Mutating a nanobody against MexR

The target is the multidrug resistance operon repressor MexR from Pseudomonas sp. ATCC 13867: MVDPINRIYIPFTVTAPMTHTVNPELPQALMKVFDHMRESLQDKLCAEGIDLAPPDIRLLELIGADAGQSLQCLGRKLCRDKALVTRKIREMEALGLVRRERNPDDQRSFQLFLTEAGRSIETRTLAILARTHDDLFAPLDDAQQQMLTHLLQQCLPDRTA

The starting nanobody, numbered sequentially along its chain: QVQLVESGGGSVQAGGSLRLSCAASGNTYRLKSMGWFRQGPGKEREGVASIITFYGYTYYTDSVKGRFTISQDNAKNTIYLQMNSLKPEDTAMYFCAGANNVFLVGSPPEIVDYWGRGTQVTVSS

This is the structural model for those sequences.
Amino acid sequence: MVDPINRIYIPFTVTAPMTHTVNPELPQALMKVFDHMRESLQDKLCAEGIDLAPPDIRLLELIGADAGQSLQCLGRKLCRDKALVTRKIREMEALGLVRRERNPDDQRSFQLFLTEAGRSIETRTLAILARTHDDLFAPLDDAQQQMLTHLLQQCLPDRTA
Amino acid sequence: QVQLVESGGGSVQAGGSLRLSCAASGNTYRLKSMGWFRQGPGKEREGVASIITFYGYTYYTDSVKGRFTISQDNAKNTIYLQMNSLKPEDTAMYFCAGANNVFLVGSPPEIVDYWGRGTQVTVSS
Repeated sequence: MVDPINRIYIPFTVTAPMTHTVNPELPQALMKVFDHMRESLQDKLCAEGIDLAPPDIRLLELIGADAGQSLQCLGRKLCRDKALVTRKIREMEALGLVRRERNPDDQRSFQLFLTEAGRSIETRTLAILARTHDDLFAPLDDAQQQMLTHLLQQCLPDRTA
Repeated sequence: QVQLVESGGGSVQAGGSLRLSCAASGNTYRLKSMGWFRQGPGKEREGVASIITFYGYTYYTDSVKGRFTISQDNAKNTIYLQMNSLKPEDTAMYFCAGANNVFLVGSPPEIVDYWGRGTQVTVSS
């Protein structure tokens, strides 16, 4: 009943006398998968001529997904201080990807929007992300992907089933 | 091989609310984006709201922002459009859209791979 809790058992695993609750290869495998995903994404961005770093792409995506948000709201989503976010926004404005408008309800703040060029980059990077996910999990069939999703969800704090 | 089936349309007075549903069936695991387009009398089909299925990012045309909310239920392969504070200018045939690629609300309709048959929304004064 609780024997699987004390030992994560794979049928062919021979246990050492001082086993831990989790197999150390599991966290290592997760990190390797994340690292591979990051590398694959960067390679695809480069191949498509997108000369933006992943944090800049994330910035554009957050602005596009919540058009009209404030710098403070964006800073909270990025877990970054206001000065850093302000500098990145100025860079994106200089590239013609972001614009700001004074908030009609609060003249002390600005609302952030993507330009048409910024929206074009956002669309392309989201498509690249979709392909990156497909390539990463292509070795797994549909049943394996469903099982992996279920197992990972069980590790999350808001998972009940 | 994706089929999209809308429901929830109807008639309502200005200021009212409606909720549209779109259920996807078939090879739905390839859908990267879904959304709603609408076509009013004598007008071209326009995007209303879209959702990026794998991240849940939502997008809205300016005229509906703050009044409409798109959402998804991945377990049921269904998206919804909650329409509040409806206006007569919202009167249109509403089409569910899906694509094997990414589209946003401003994308041209030609990049949509799958269309529903549409559901009529009529808002009277």

No design here has been made or tested; all structures and binding effects are computed.

How does F54I+Y57K affect the favourability of binding, with the starting nanobody as the baseline? In CDR2, F54 rests against target L129, A130 and H133, while Y57 hydrogen-bonds to target R58 and touches E61, A65 and L126.

Result: Predicted favourability drops sharply, and the variant has no reliable placement. Removing two aromatic rings probably costs too much contact.

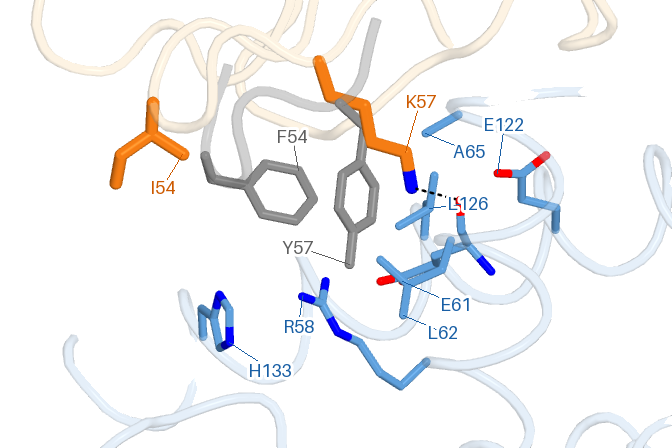
F54I+Y57K near target R58, E61, L126 and H133, with old side chains gray, new ones orange and target residues blue. In every panel, a dashed line is a polar contact in that particular model; the text follows the consensus of the predictions, so the two can differ.

How does Y59H+L104Y bind compared with the baseline? CDR2's Y59 lies against target G64, A65 and E122, hydrogen-bonding to the last, and CDR3's L104 touches target T123.

Result: It is predicted to bind far more weakly, in an uncertain position. Histidine may fall short of E122, or tyrosine may fit poorly at 104.

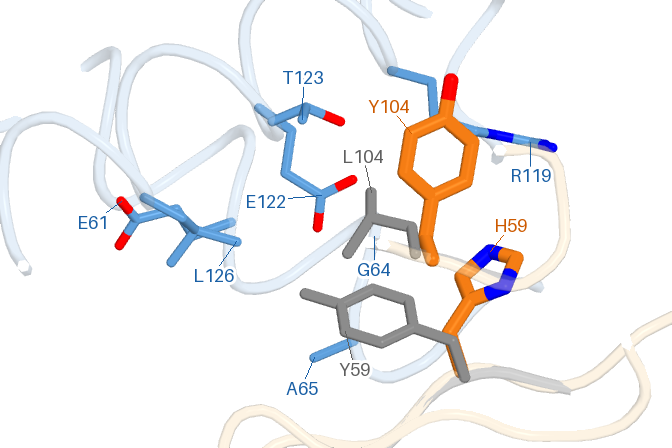
Y59H+L104Y overlaid on the baseline pose, near target G64, A65, E122 and T123.

Is A99S+N101E+V102F expected to enhance or reduce affinity? Of these CDR3 residues, only V102 has steady contacts, with target L126 and A127.

Result: A large reduction is expected, and no dependable complex emerges. Phenylalanine may crowd the helix, though the other mutations could contribute.

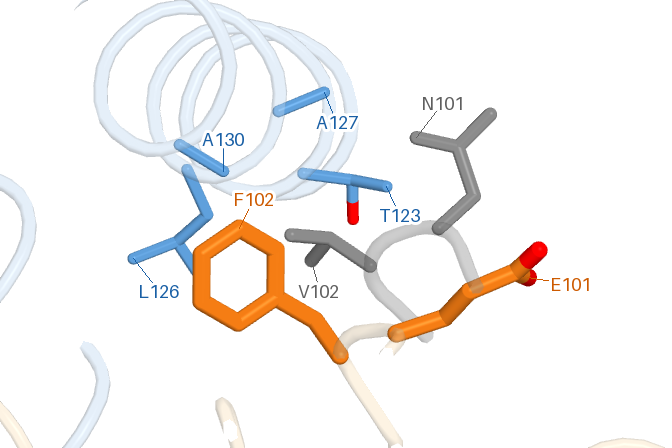
N101E and V102F near target T123, L126, A127 and A130.

What does K32Y+P109G do to affinity? CDR1's K32 touches target A130 and forms a salt bridge with D134; CDR3's P109 has no lasting contact.

Result: It greatly lowers predicted affinity and leaves the pose in doubt. Tyrosine cannot form the salt bridge, and glycine may loosen the loop.

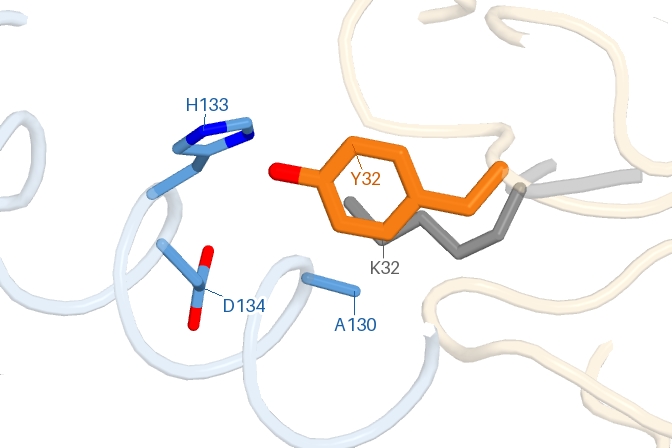
K32Y near target A130, H133 and D134.

Would Y55S+Y59F disrupt binding? CDR2's Y55 leans on target L129 and H133, and Y59 donates a hydrogen bond to target E122.

Result: Yes, severe disruption is predicted, without a trustworthy pose. Losing the ring at 55 or the hydroxyl at 59 could be responsible.

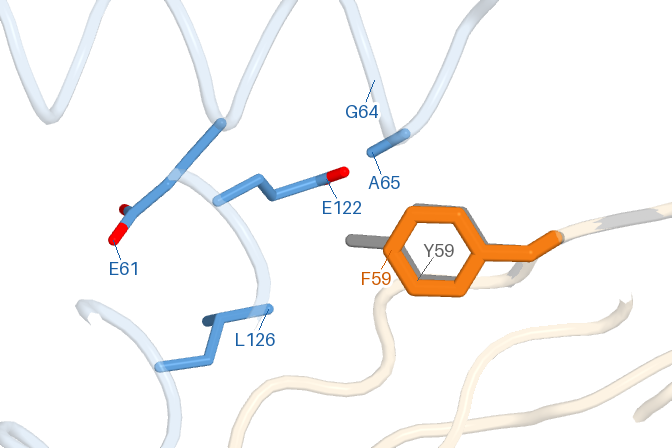
Y59F overlaid on the baseline pose, near target G64, A65 and E122.

How does Y59N+V102I affect the favourability of binding? Y59 spans target G64, A65 and E122, while V102 meets target L126 and A127.

Result: Computed favourability falls steeply, and the placement is unreliable. Asparagine may be too short to reach E122, and even isoleucine's extra carbon could crowd the helix.

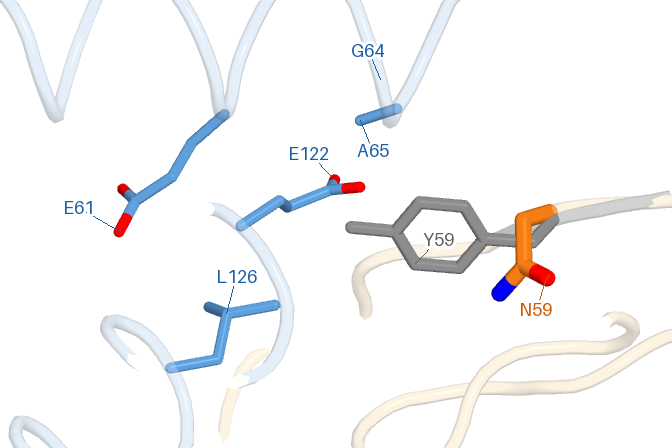
Y59N overlaid on the baseline pose, near target G64, A65 and E122.

How does Y29R+Y59R bind compared with the baseline? CDR1's Y29 only grazes target D142, and Y59 hydrogen-bonds to target E122.

Result: It is predicted to bind more tightly and becomes the baseline. R29 forms a salt bridge with target D142 and a hydrogen bond with Q145. R59 forms a salt bridge with target E122 and a hydrogen bond with the G64 backbone. Binder Y55 and Y57 also gain hydrogen bonds to target E61. Placing positive charges beside acidic residues probably helps, though the step does not separate the two arginines.

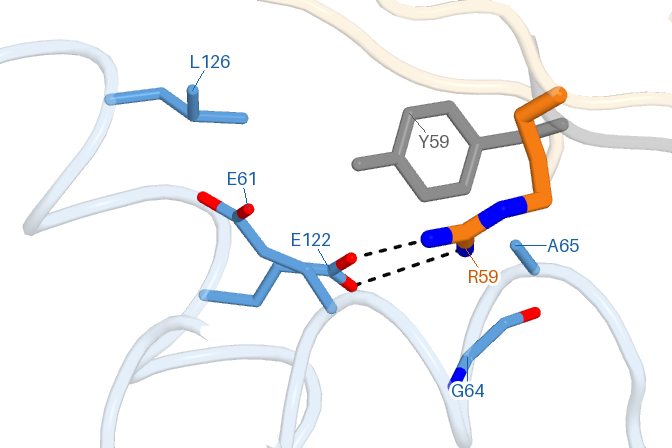
Y59R near target E61, G64, A65 and E122.

Is R29F+F54R expected to enhance or reduce affinity? R29 pairs with target D142, and F54 covers target L129, A130 and H133.

Result: It is expected to be strongly reducing, with no settled pose. A salt bridge is removed and a charge lands on a largely nonpolar patch; either could hurt.

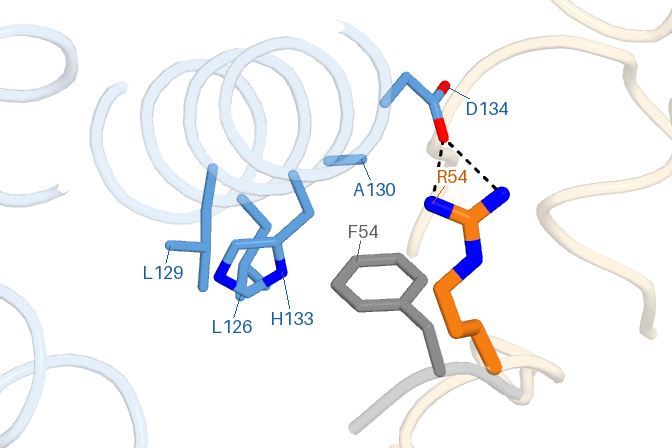
F54R near target L129, A130, H133 and D134.

What does R29W+R59Y do to affinity? These arginines form salt bridges with target D142 and E122, respectively.

Result: It lowers predicted affinity. W29 merely brushes target Q146, Y59 returns to its original contacts, and binder Y55 and Y57 lose their hydrogen bonds to target E61. The loss of these polar links is the likely cause.

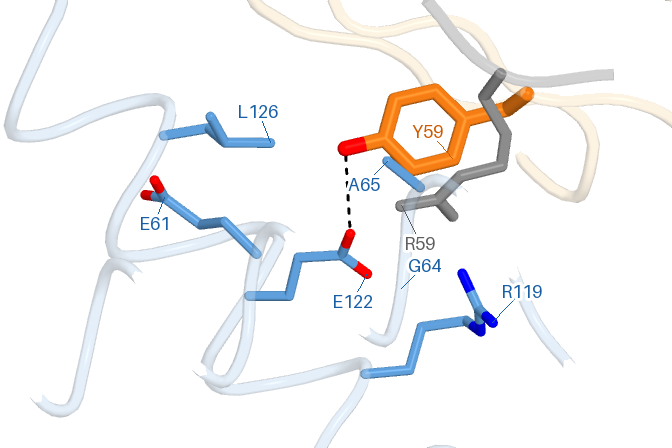
R59Y near target G64, A65 and E122.

Would R29F+V102F disrupt binding? R29 bonds to target D142 and Q145, and V102 sits against target L126 and A127.

Result: Yes, predicted binding suffers badly and the pose is uncertain. Aromatic residues at 29 have been compatible with a defined complex, so bulk at 102 is the stronger suspect.

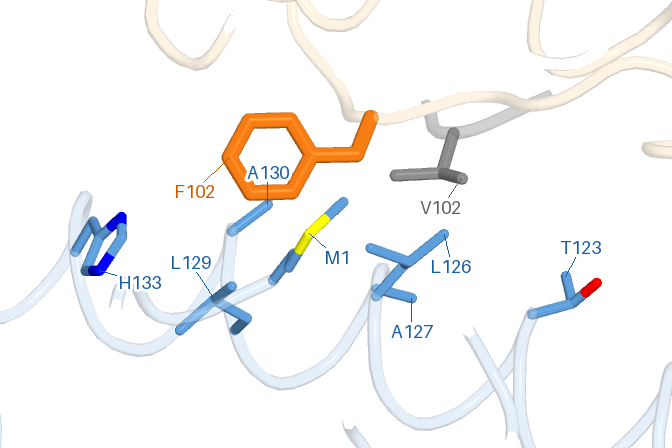
V102F near target T123, L126, A127 and A130.

How does Y55R+V102D affect the favourability of binding? Y55 now hydrogen-bonds to target E61 and touches L126 and L129; V102 contacts target L126 and A127.

Result: Predicted favourability plunges, and no convincing complex forms. Burying aspartate against nonpolar residues is plausibly costly, although the lost ring at 55 could also matter.

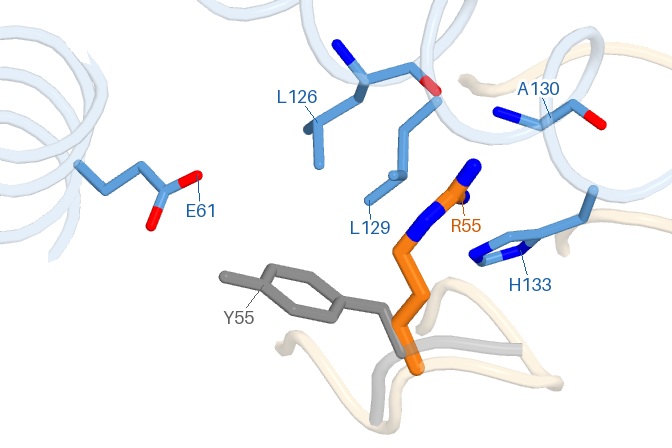
Y55R overlaid on the baseline pose, near target E61, L126 and L129.

How does K32R+L104F bind compared with the baseline? K32 pairs with target D134 beside A130, and L104 now touches target E122 and L126.

Result: It is predicted to bind much more weakly, with its placement in doubt. Both mutations preserve the general chemistry, so shape may be the problem, but the contacts do not show where.

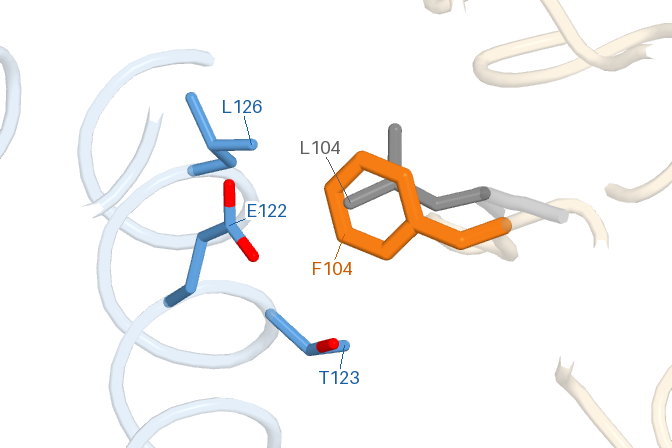
L104F near target E122, T123 and L126.

Is Y55R+I111P expected to enhance or reduce affinity? Y55 contacts target E61, L126 and L129, while CDR3's I111 has no steady partner.

Result: It is expected to be enhancing and becomes the baseline. R55 forms a salt bridge with target E61. P111 makes no steady contact but may stiffen the loop, where binder S107 now reaches target R119 and L104 leaves L126. Either mutation could help, and V102D now looks the likelier culprit in the earlier pairing with Y55R.

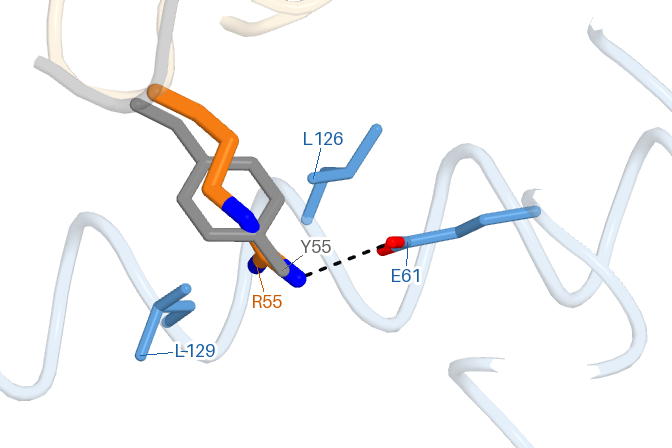
Y55R near target E61, L126 and L129.

What does F54Y+V102S do to affinity? F54 lies on target L129, A130 and H133, and V102 on target L126 and A127.

Result: It lowers predicted affinity drastically, leaving no credible pose. Both mutations bring hydroxyls to mostly nonpolar surface, where they may lack hydrogen-bond partners.

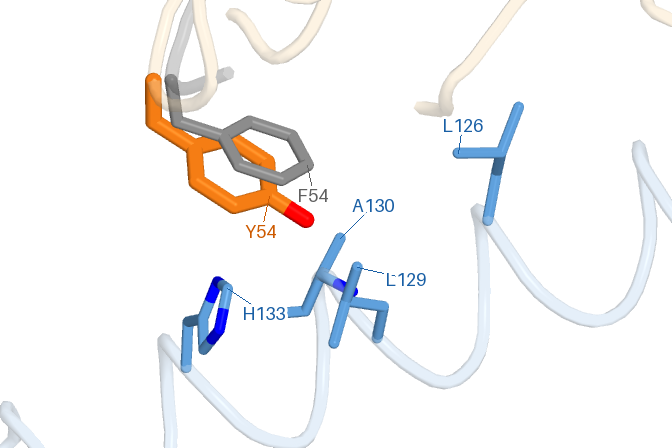
F54Y near target L126, L129, A130 and H133.

Would K32Y+R59Y disrupt binding? K32 and R59 form salt bridges with target D134 and E122, respectively.

Result: Yes, heavy disruption is predicted, and the position is unreliable. R59Y previously came with a milder loss, which suggests that removing the lysine is especially costly.

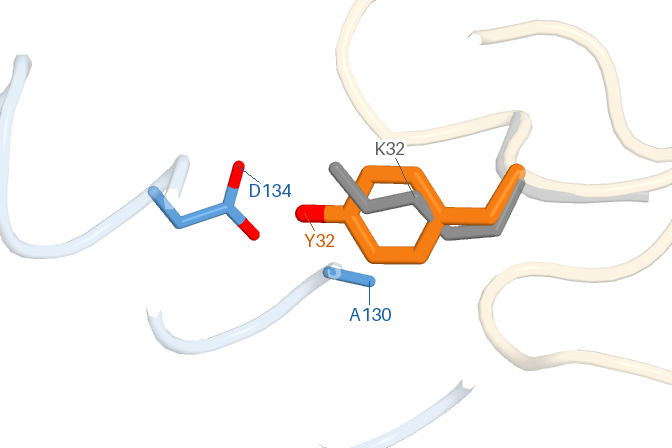
K32Y overlaid on the baseline pose, near target A130 and D134.

How does R29N+Y57T+L104F affect the favourability of binding? R29 pairs with target D142, and L104 touches target E122. Y57 contacts target E61, A65, E122 and L126, hydrogen-bonding to E122 and the E61 backbone.

Result: Predicted favourability goes up, and this becomes the baseline. N29 hydrogen-bonds to target D142, T57 hydrogen-bonds to E61, and F104 lies against E122 and L126. Binder R55 gains contact with target L129, while binder I52 and S107 lose theirs with L126 and R119. The ring at 104 may cover surface vacated by Y57, but no mutation can be credited alone. The earlier loss with K32R+L104F may therefore reflect K32R, or crowding with Y57.

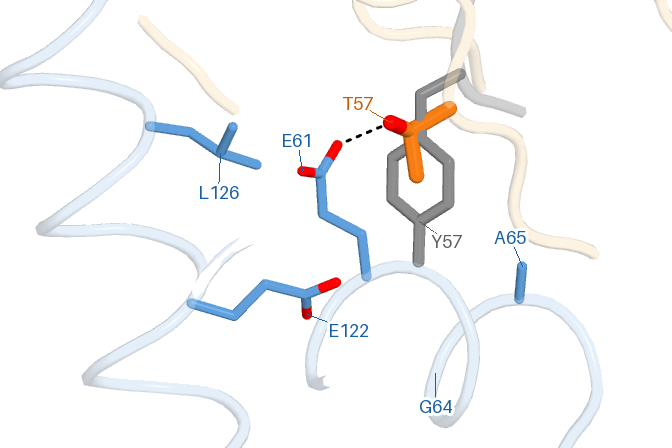
Y57T near target E61, A65, E122 and L126.

How does N29R+N101E bind compared with the baseline? N29 hydrogen-bonds to target D142, and N101 has no persistent contact.

Result: It is predicted to bind more weakly. R29 restores the salt bridge to target D142 and E101 finds no steady partner, so the contacts do not explain the loss. Added negative charge may be unwelcome near this acidic surface.

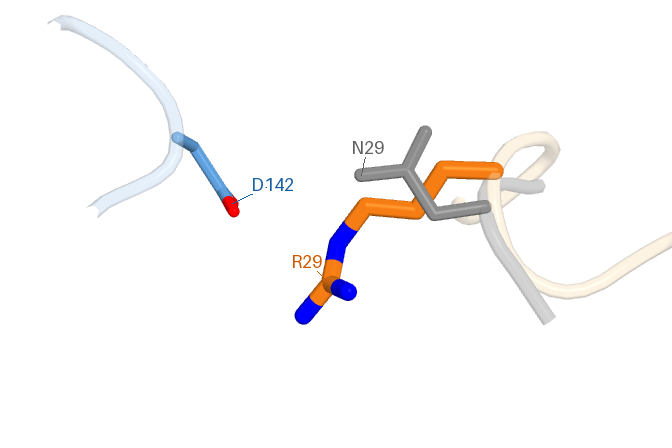
N29R beside target D142.

Is R55H+T58V+F104H expected to enhance or reduce affinity? R55 pairs with target E61 and touches L129, CDR2's T58 skims target A65, and F104 rests on target E122 and L126.

Result: It is expected to be strongly reducing. H55 touches target L126 and L129 but offers E61 only a hydrogen bond. V58 still skims target A65, and H104 only brushes E122, T123 and L126. The lost salt bridge and looser packing probably both contribute.

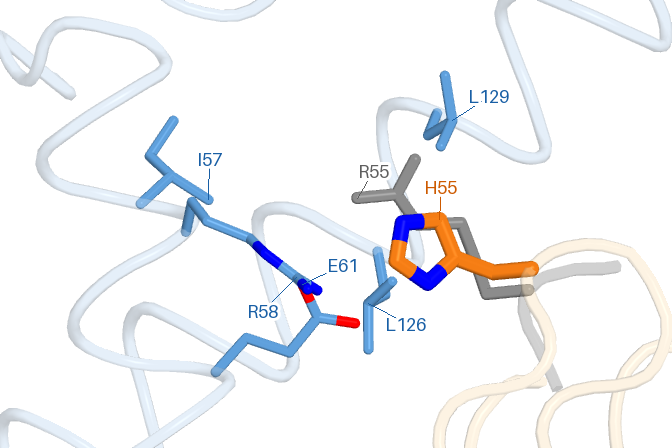
R55H near target R58, E61, L126 and L129.

The best design carries Y29N+Y55R+Y57T+Y59R+L104F+I111P. It is predicted to bind far better than the starting nanobody, with a confidently modelled interface.

Its sequence is: QVQLVESGGGSVQAGGSLRLSCAASGNTNRLKSMGWFRQGPGKEREGVASIITFRGTTRYTDSVKGRFTISQDNAKNTIYLQMNSLKPEDTAMYFCAGANNVFFVGSPPEPVDYWGRGTQVTVSS

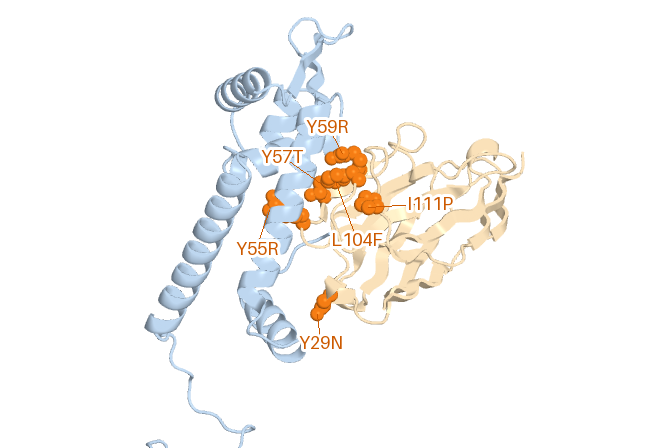
The final complex, with the target pale blue, the binder pale orange and side chains that differ from the start as orange spheres.

What does MexR want from a binder? The predictions favor nonpolar side chains along the target helix from T123 to H133: binder F54 on L129, A130 and H133, a compact V102 on T123, L126 and A127, and F104 on E122 and L126. Around this patch they favor positive charges facing the target's acidic residues, with binder K32 at D134, R55 at E61 and R59 at E122. Small polar residues suffice at binder positions 57 and 29, hydrogen-bonding to target E61 and D142.

The predictions argue against replacing binder K32, F54 or V102, since every variant that does so fares far worse, even with conservative substitutions. They also disfavor glutamate at 101 and giving up the arginines at 55 and 59. Every step combines mutations, so these preferences remain inferences about individual positions.